# Changing an antibody against Fe2+ transport system protein A

The target is Fe2+ transport system protein A from Rhodospirillales, possibly one domain of a larger protein.

Target sequence: MLVKGGQLLKVIEGTDVPTLASLKKGEQGYIREIGGDSTLKRKLLSMGIVKGVQVSVSHTAPLGDPRIYTLLGYDLSLRNDEAQTITVDLTKD

The binder is an antibody Fv with heavy (HC) and light (LC) chains, each numbered sequentially.

Starting design: VH: EVQLVQSGGGLVQPGRSLRLSCTASGFTLKDYLVSWVRQAPGKGLEWVGFILNNPYMTTTEYAASVKGRFTISRDDSKSIAYLQMNSLKTEDTAVYYCTRKYEDNYYWGQGTLVTVSS VL: DVVMTQSPLSLPVTPGEPASISCRSSQSLVDSIGYTFLDWYLQKPGQSPQLLIYLVSKRASGVPDRFSGSGSGTDFTLKISRVEAEDVGVYYCMQRQQPPILTFGPGTKVDIK

Backbone model:
């Protein structure tokens, strides 16, 4: 995991891949891969969060961390160190 | 105009079944959580359960007071959520609401009265 | 399970006067990163519930600024700085700290004396 220009990015195969943490307020993405430890992964899976789920940033604390994400019709708070382990696609195609 | 429109209520005897419907209008179809909340006459709001889909599975959860008797389902092609109520008891008498979060707002159906009485 | 309580359960009010409603949760509504998912709803007579306040203190769109929310942890307060006749109804606090589960308080009926 690398931080580049103040953005939280995961480097995969020599290209930068957006993460949940790199989304701006009001932007949306689609879950690509859930990384991180097994505890976080199991928690998110039990809540229905899997590849292809649409997610957006609804609220950001004054310092940019933590943030509230809206998905599946509910709100979930994540710290940026959690969100950066989750890659997203920026388009639904 | 965005709204949730409910139907299917009525008067039934204990032990019988009833199915409630909750239809979204003015929304685009999406895999969104739908919650059911009920309100017994003169009482407060009680969460009944929810249903959500993702590309791989449907997840439901129910309040203990209805688990095993009620089933929540959905047909996203028609933008409808259902509450199937089996083995109804007099204490299930309530106005039933469907509700969902869409963008930054929570939308509530108009409510459907279910009366369970001998 | 989280249990929500409210005080008072019945609140007769005089228009023009302030009003205050308390809500308490059996468990802290603060996650490890400091967000508190505590909302307030108003159900006016004959209507479906409508959102007033979310995240403890944020007013929903179109809600007058005479409504304010405060609190932290287990103790929360809804205040109406100057009650108007249109404010009658039942006020519920609701927690959603364990999404997607919702837990409502028992309600506070606000009525004109």
């Amino acid at each position: 995991m690398l931080v580049k220009g103040g953005q939280l990015l995961k480097v995969i195969e020599g290209t930068d891949v957006p993460t949940l943490a790199s989304l701006k307020k009001g932007e949306q993405g689609y879950i690509r891969e859930i990384g991180g430890d097994s505890t976080l992964k199991r928690k998110l899976l039990s809540m229905g969060i899997v590849k292809g789920v649409q997610v957006s940033v609804s609220h950001t604390a004054p310092l940019g961390d933590p943030r509230i994400y809206t998905l599946l019709g509910y709100d979930l708070s994540l710290r940026n160190d959690e969100a950066q382990t989750i890659t997203v696609d920026l388009t639904k195609d | 105009e965005v709204q949730l429109v409910q139907s299917g209520g009525g008067l039934v005897q204990p032990g019988r079944s009833l199915r409630l419907s909750c239809t979204a209008s003015g929304f685009t179809l999406k895999d969104y959580l739908v919650s059911w909340v009920r309100q017994a006459p003169g009482k407060g709001l009680e969460w009944v359960g929810f249903i959500l889909n993702n590309p791989y599975m449907t997840t439901t959860e129910y309040a203990a007071s209805v688990k095993g008797r009620f089933t929540i389902s959905r047909d996203d092609s028609k933008s409808i959520a259902y509450l199937q109520m089996n083995s109804l008891k007099t204490e299930d008498t309530a106005v039933y609401y469907c509700t969902r979060k869409y963008e930054d707002n929570y939308y509530w159906g108009q409510g459907t009265l279910v009366t369970v009485s001998s | 399970d989280v249990v929500m309580t409210q005080s008072p359960l019945s609140l007769p009010v005089t228009p023009g006067e302030p009003a205050s409603i308390s809500c308490r949760s059996s468990q802290s509504l603060v996650d490890s990163i400091g967000y508190t998912f505590l909302d307030w709803y108003l159900q006016k007579p004959g209507q479906s519930p409508q959102l007033l306040i979310y995240l403890v203190s944020k007013r929903a769109s179109g809600v007058p600024d005479r409504f304010s929310g405060s609190g932290s942890g287990t103790d929360f307060t809804l205040k109406i700085s100057r009650v108007e006749a249109e404010d009658v109804g039942v006020y519920y606090c609701m927690q959603r700290q364990q999404p997607p589960i919702l837990t409502f308080g028992p309600g506070t009926k606000v009525d004109i004396k």

The site spans strands carrying the target's H59, I68, D75 and S77, loops carrying V50, P66 and L72, and helical residues such as M47. Residues without HC or LC belong to the target.

None of these binders has been made or tested; all structures and outcomes are predictions. Each trial is compared with the working design, the best so far.

## LC R96E

What does LC R96E do to affinity? It sharply reduces predicted affinity. The CDR-L3 arginine forms a salt bridge with D75, whereas the variant has no reliable pose. Glutamate would put two negative charges together, a likely cause.

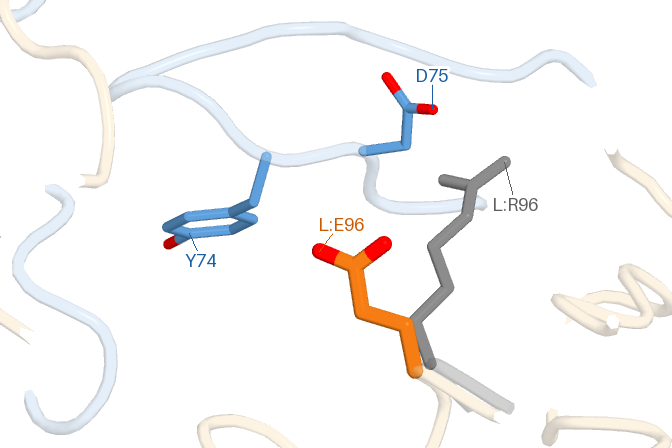
LC R96E, overlaid on the earlier pose near Y74 and D75, with the old side chain gray, the new orange and target residues blue. Here and below, any dashes link polar atoms that lie close in one sampled model; some don't hold up in repeat predictions, and the text doesn't count them.

## HC N53F

Imagine a version differing only by HC N53F: how would it compare? Its predicted affinity is lower. This CDR-H2 asparagine only grazes L72, and phenylalanine leaves the pose uncertain. So slight a contact does not explain the loss.

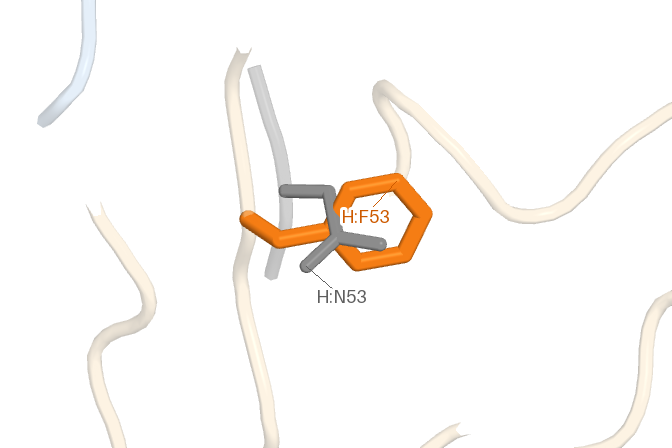
HC N53F, with no target residue close enough to draw.

## LC I33V

Would skipping LC I33V mean missing a better binder? Yes, predicted binding is much stronger, and this becomes the working design. In CDR-L1, valine keeps isoleucine's contacts with P66, S77 and R79 but releases L78. LC Y35 gains packing and a hydrogen bond with H59, which LC L55 leaves. The shorter side chain may let the loop settle more comfortably.

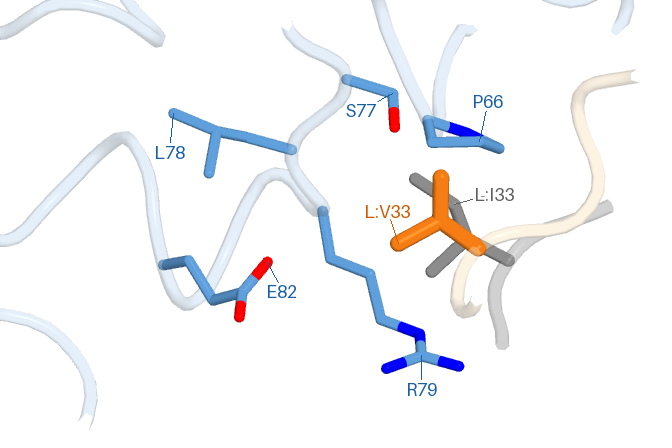
LC I33V beside P66, S77, L78 and R79.

## HC K101Q

How does HC K101Q affect affinity? Predicted affinity falls steeply. The CDR-H3 lysine lies against G73 and D75 and makes another salt bridge to D75. Neutral glutamine cannot replace that bridge and yields no dependable pose, suggesting that D75 needs both positive partners.

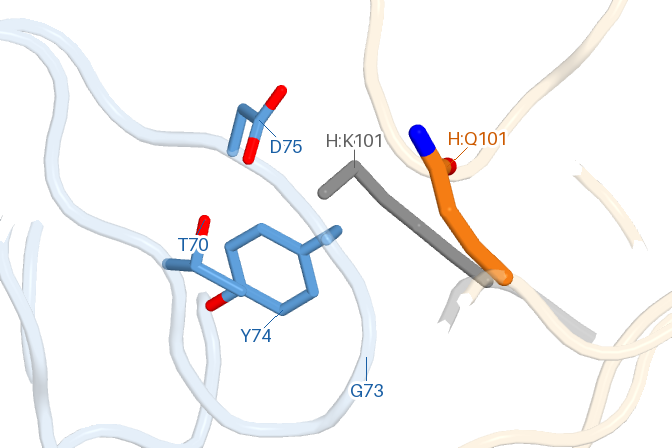
HC K101Q, overlaid on the earlier pose near T70, G73 and D75.

## HC P55E

Suppose only HC P55E is added: how would affinity compare? It is predicted to be lower. The CDR-H2 proline brushes V50 through V53, while glutamate holds no steady contact. HC Y32 gains contacts with Q54 and L72, but losing proline's rigidity may cost more.

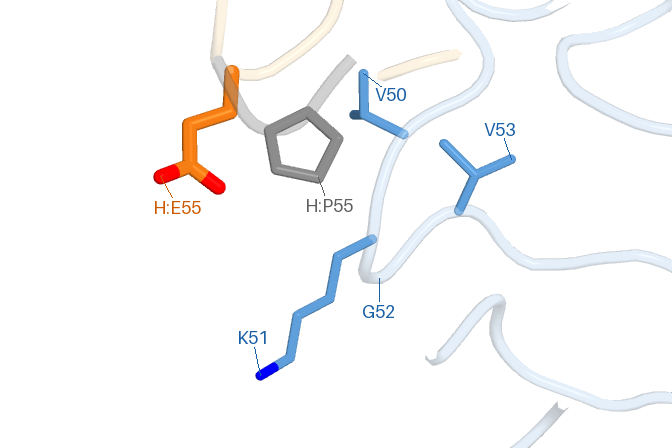
HC P55E near V50, K51, G52 and V53.

## LC Y35H

Would omitting LC Y35H overlook a better binder? No, modelled binding declines greatly. This CDR-L1 tyrosine rests against H59, P66, R67, I68 and S77, and hydrogen-bonds to H59 and the A61 and P66 backbone. Histidine gives no trustworthy pose, perhaps being too polar for the surface around P66 and I68.

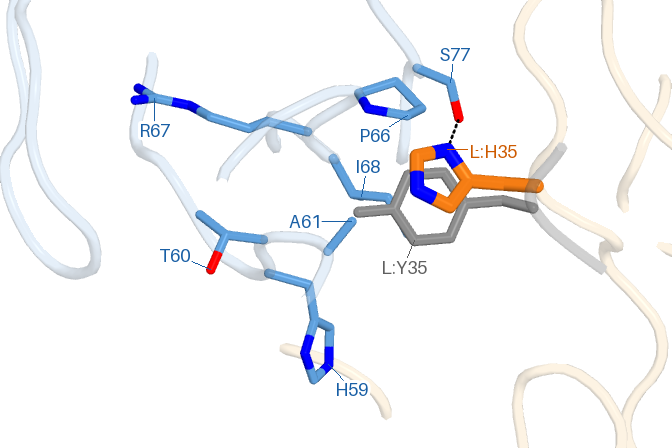
LC Y35H among H59, A61, P66, I68 and S77.

## HC Y56G, HC D104S and LC Y35D

What do these three changes do to affinity? They greatly reduce it in the prediction, leaving the pose unresolved. Glycine removes the CDR-H2 ring covering V50 and K51, and HC D104 in CDR-H3 only skims S58. LC Y35D puts a charge by P66 and I68, a plausible but unisolated cause.

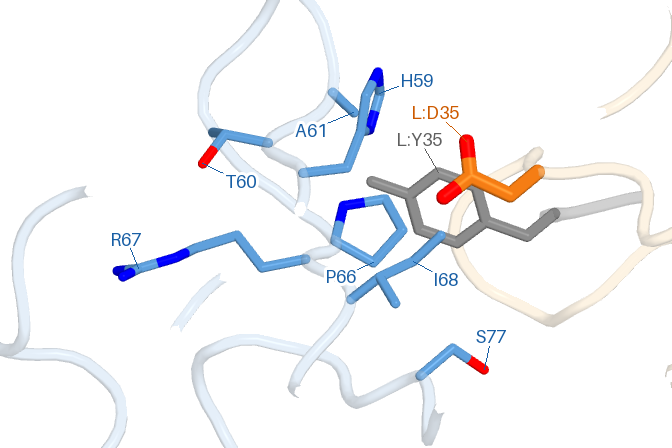
LC Y35D, overlaid on the earlier pose near H59, P66 and I68.

## HC L52Y, HC Y56F and LC R96E

Picture a version with these three changes: how would it compare? Predicted affinity is far lower, with no reliable pose. The CDR-H2 changes enlarge the leucine against L72 and remove a hydroxyl from the ring by V50. LC R96E is already damaging alone, so little can be learned about its companions.

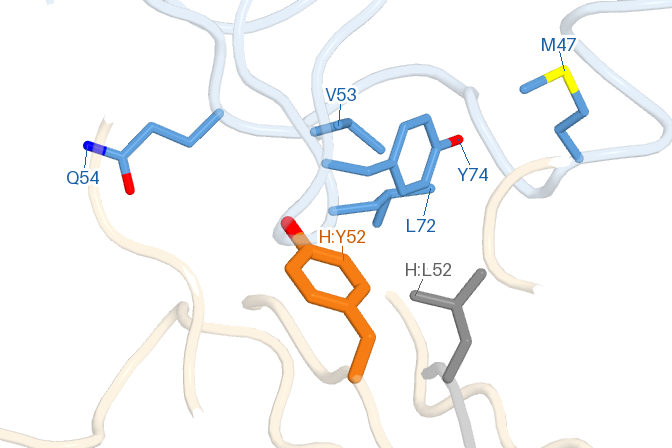
HC L52Y near M47, L72 and Y74.

## HC D31Y, HC N54S and LC V33G

Would dropping this trio mean missing a better binder? No, predicted binding declines. HC 31 in CDR-H1 only grazes L72 either way. In CDR-H2, serine keeps the hydrogen bond to G48's backbone but loses V50. Glycine trades valine's packing for a backbone hydrogen bond to S77, and LC Y35 loses H59. New contacts from HC P55 and HC D104 apparently do not compensate.

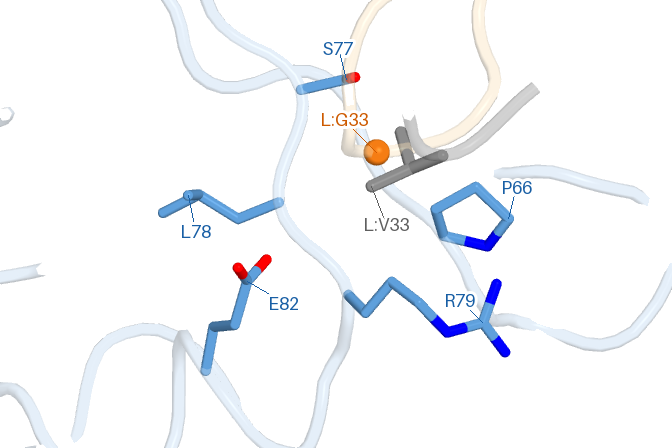
LC V33G beside P66, S77 and R79.

## HC L33A, HC N54T and LC K58N

What happens to affinity with these changes? Predicted affinity drops sharply. Alanine preserves CDR-H1's backbone hydrogen bond to L72. Threonine touches G48 and L72 but loses the G48 hydrogen bond and V50 contact, while the CDR-L2 asparagine largely releases H59. HC K101 also loses its packing on D75. Any of these losses could contribute.

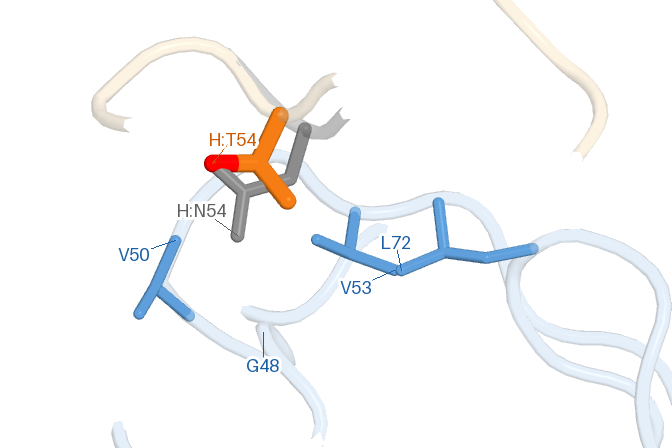
HC N54T near G48, V50 and L72.

## HC Y32R, LC S32R and LC P100F

Imagine adding these three changes: how would affinity compare? It is predicted to be higher, and all three enter the working design. Each replaces a marginal contact. HC R32 in CDR-H1 settles against L72, and LC F100 in CDR-L3 covers hydrophobic M47 and Y74. LC R32 in CDR-L1 makes a salt bridge with E82, despite the positive K43 and R79 nearby. HC K101 also reaches T70. The credit cannot be divided.

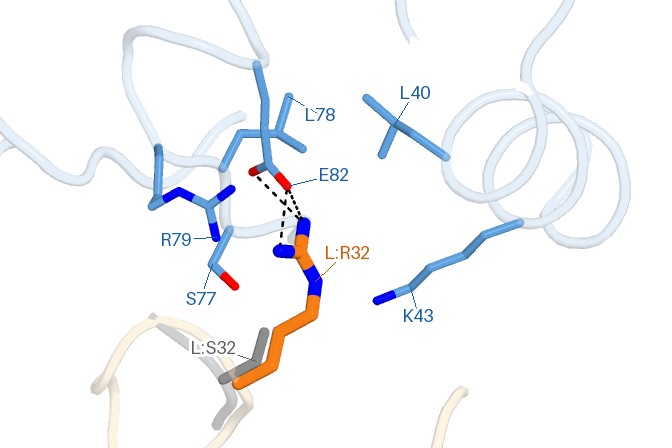
LC S32R near K43, R79 and E82.

## HC D31Y, HC L33A and HC N54T

Would passing over this set forfeit a better binder? No, predicted binding is much weaker. HC 31 still only brushes L72. Alanine keeps the backbone bond but loses G73, and threonine again gives up V50 and the G48 hydrogen bond. HC K101 loses T70, and LC F100 loses M47. Two large losses now share HC L33A and HC N54T, casting suspicion on that pair.

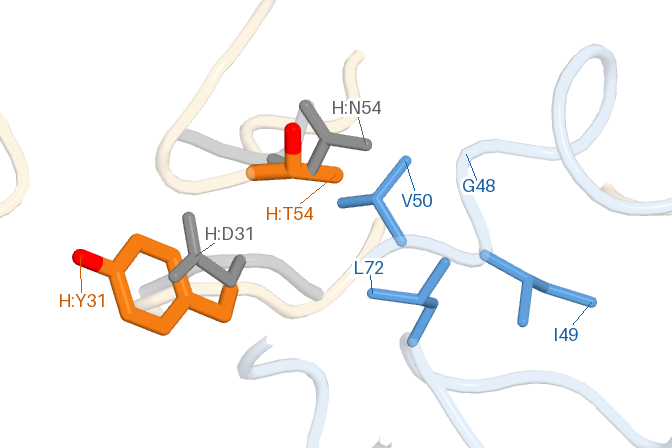
HC N54T and HC D31Y near G48, V50 and L72.

## HC L52N, LC Y35D and LC F100Y

What does this combination do to affinity? It cuts predicted affinity severely, and no convincing pose emerges. All three changes add polarity where the old residues cover greasy surface: HC L52 on L72 and Y74, LC Y35 on P66 and I68, and LC F100 on M47 and Y74. Burying polar groups may be the collective cost.

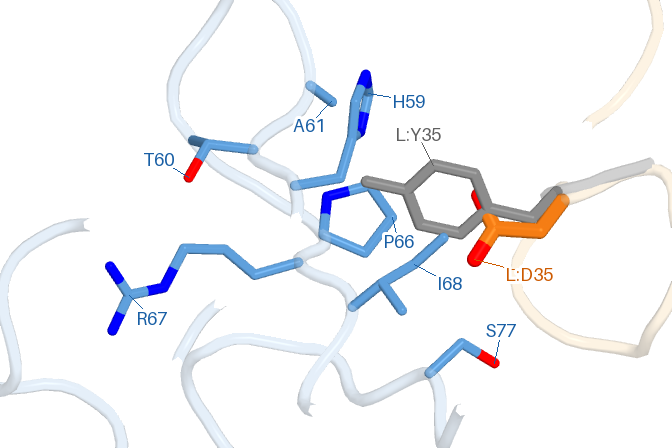
LC Y35D, overlaid on the earlier pose near P66, I68 and S77.

## HC L29S, HC V34I and LC Q98D

Consider a version with these changes: how would it compare? Its predicted affinity is higher, and it becomes the working design. None of these CDR-H1 and CDR-L3 positions steadily touches the target, before or after. LC F37 regains S77 and LC P99 regains Y74, so the effect may be indirect, through loop shape.

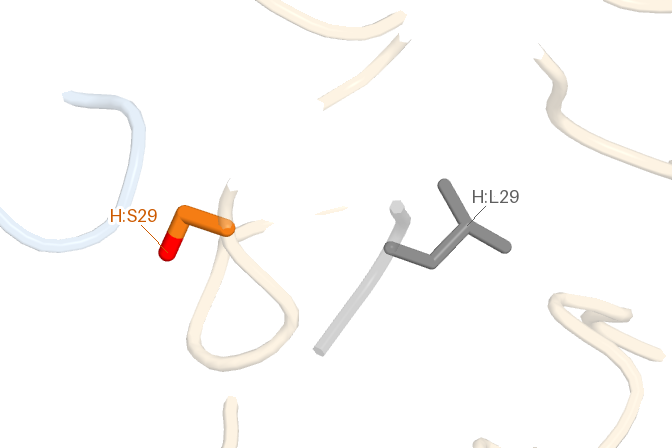
HC L29S, with the old binder overlaid on the new pose and no target residue close enough to draw.

## LC Y35I

Would leaving out LC Y35I mean missing a better binder? No, it is predicted to bind about the same, so tyrosine stays. Isoleucine loses the hydrogen bonds and the H59 and R67 contacts, yet still meets P66, I68 and S77. Given histidine's result, hydrophobic packing seems to matter more here than hydrogen bonding.

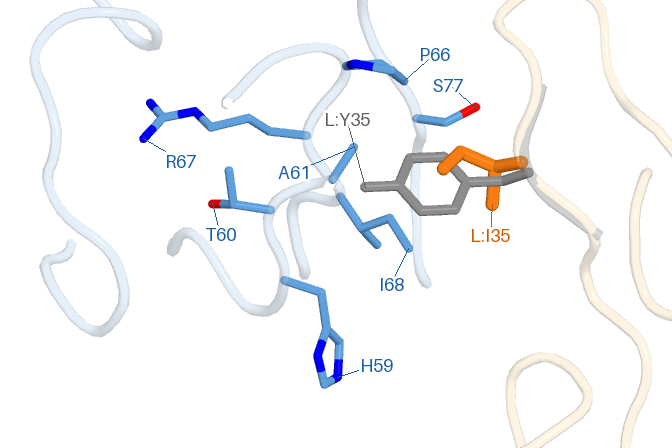
LC Y35I beside P66, I68 and S77.

## HC P55L, HC K101Y and LC Y35W

How do these changes affect affinity? Predicted affinity falls far, and the pose is uncertain. Leucine replaces the rigid proline near V50, tyrosine removes a charged partner of D75, and tryptophan may crowd P66 and I68. The lost charge echoes HC K101Q, though no cause is isolated.

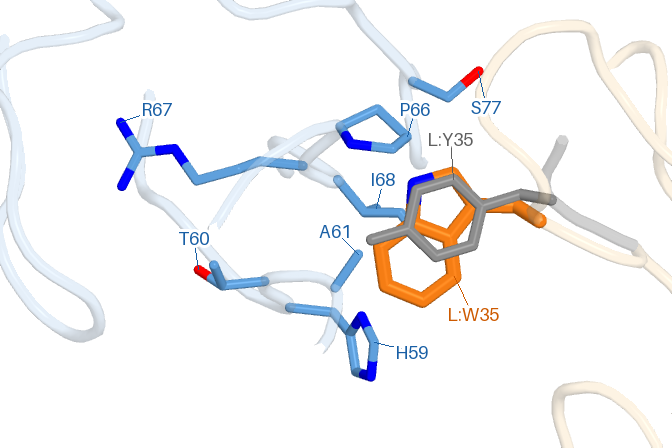
LC Y35W, overlaid on the earlier pose near H59, P66 and I68.

## What the target wants

The best design carries HC L29S, HC Y32R, HC V34I, LC S32R, LC I33V, LC Q98D and LC P100F. It has a confidently modelled interface and is predicted to bind much better than the start.

Final design: VH: EVQLVQSGGGLVQPGRSLRLSCTASGFTSKDRLISWVRQAPGKGLEWVGFILNNPYMTTTEYAASVKGRFTISRDDSKSIAYLQMNSLKTEDTAVYYCTRKYEDNYYWGQGTLVTVSS VL: DVVMTQSPLSLPVTPGEPASISCRSSQSLVDRVGYTFLDWYLQKPGQSPQLLIYLVSKRASGVPDRFSGSGSGTDFTLKISRVEAEDVGVYYCMQRQDPFILTFGPGTKVDIK

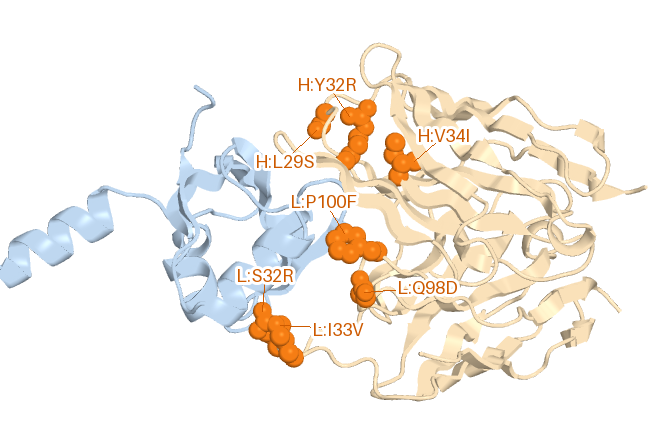
The final complex, with the target pale blue, the binder pale orange and changed side chains as orange spheres.

The predictions favor positive side chains at both LC 96 and HC 101, facing D75. Around P66 and S77, they favor valine at LC 33 and a largely hydrophobic residue at LC 35, either tyrosine or isoleucine.

Evidence from combined changes supports leucines at HC 33 and HC 52 near L72, and HC N54 bonding to G48's backbone. It also supports arginines at HC 32 and LC 32, reaching L72 and E82, and LC F100 covering M47 and Y74.

The predictions argue against removing or reversing the charges facing D75, placing histidine or probably aspartate at LC 35, and disturbing CDR-H2 with HC N53F or HC P55E, however light the original contacts look.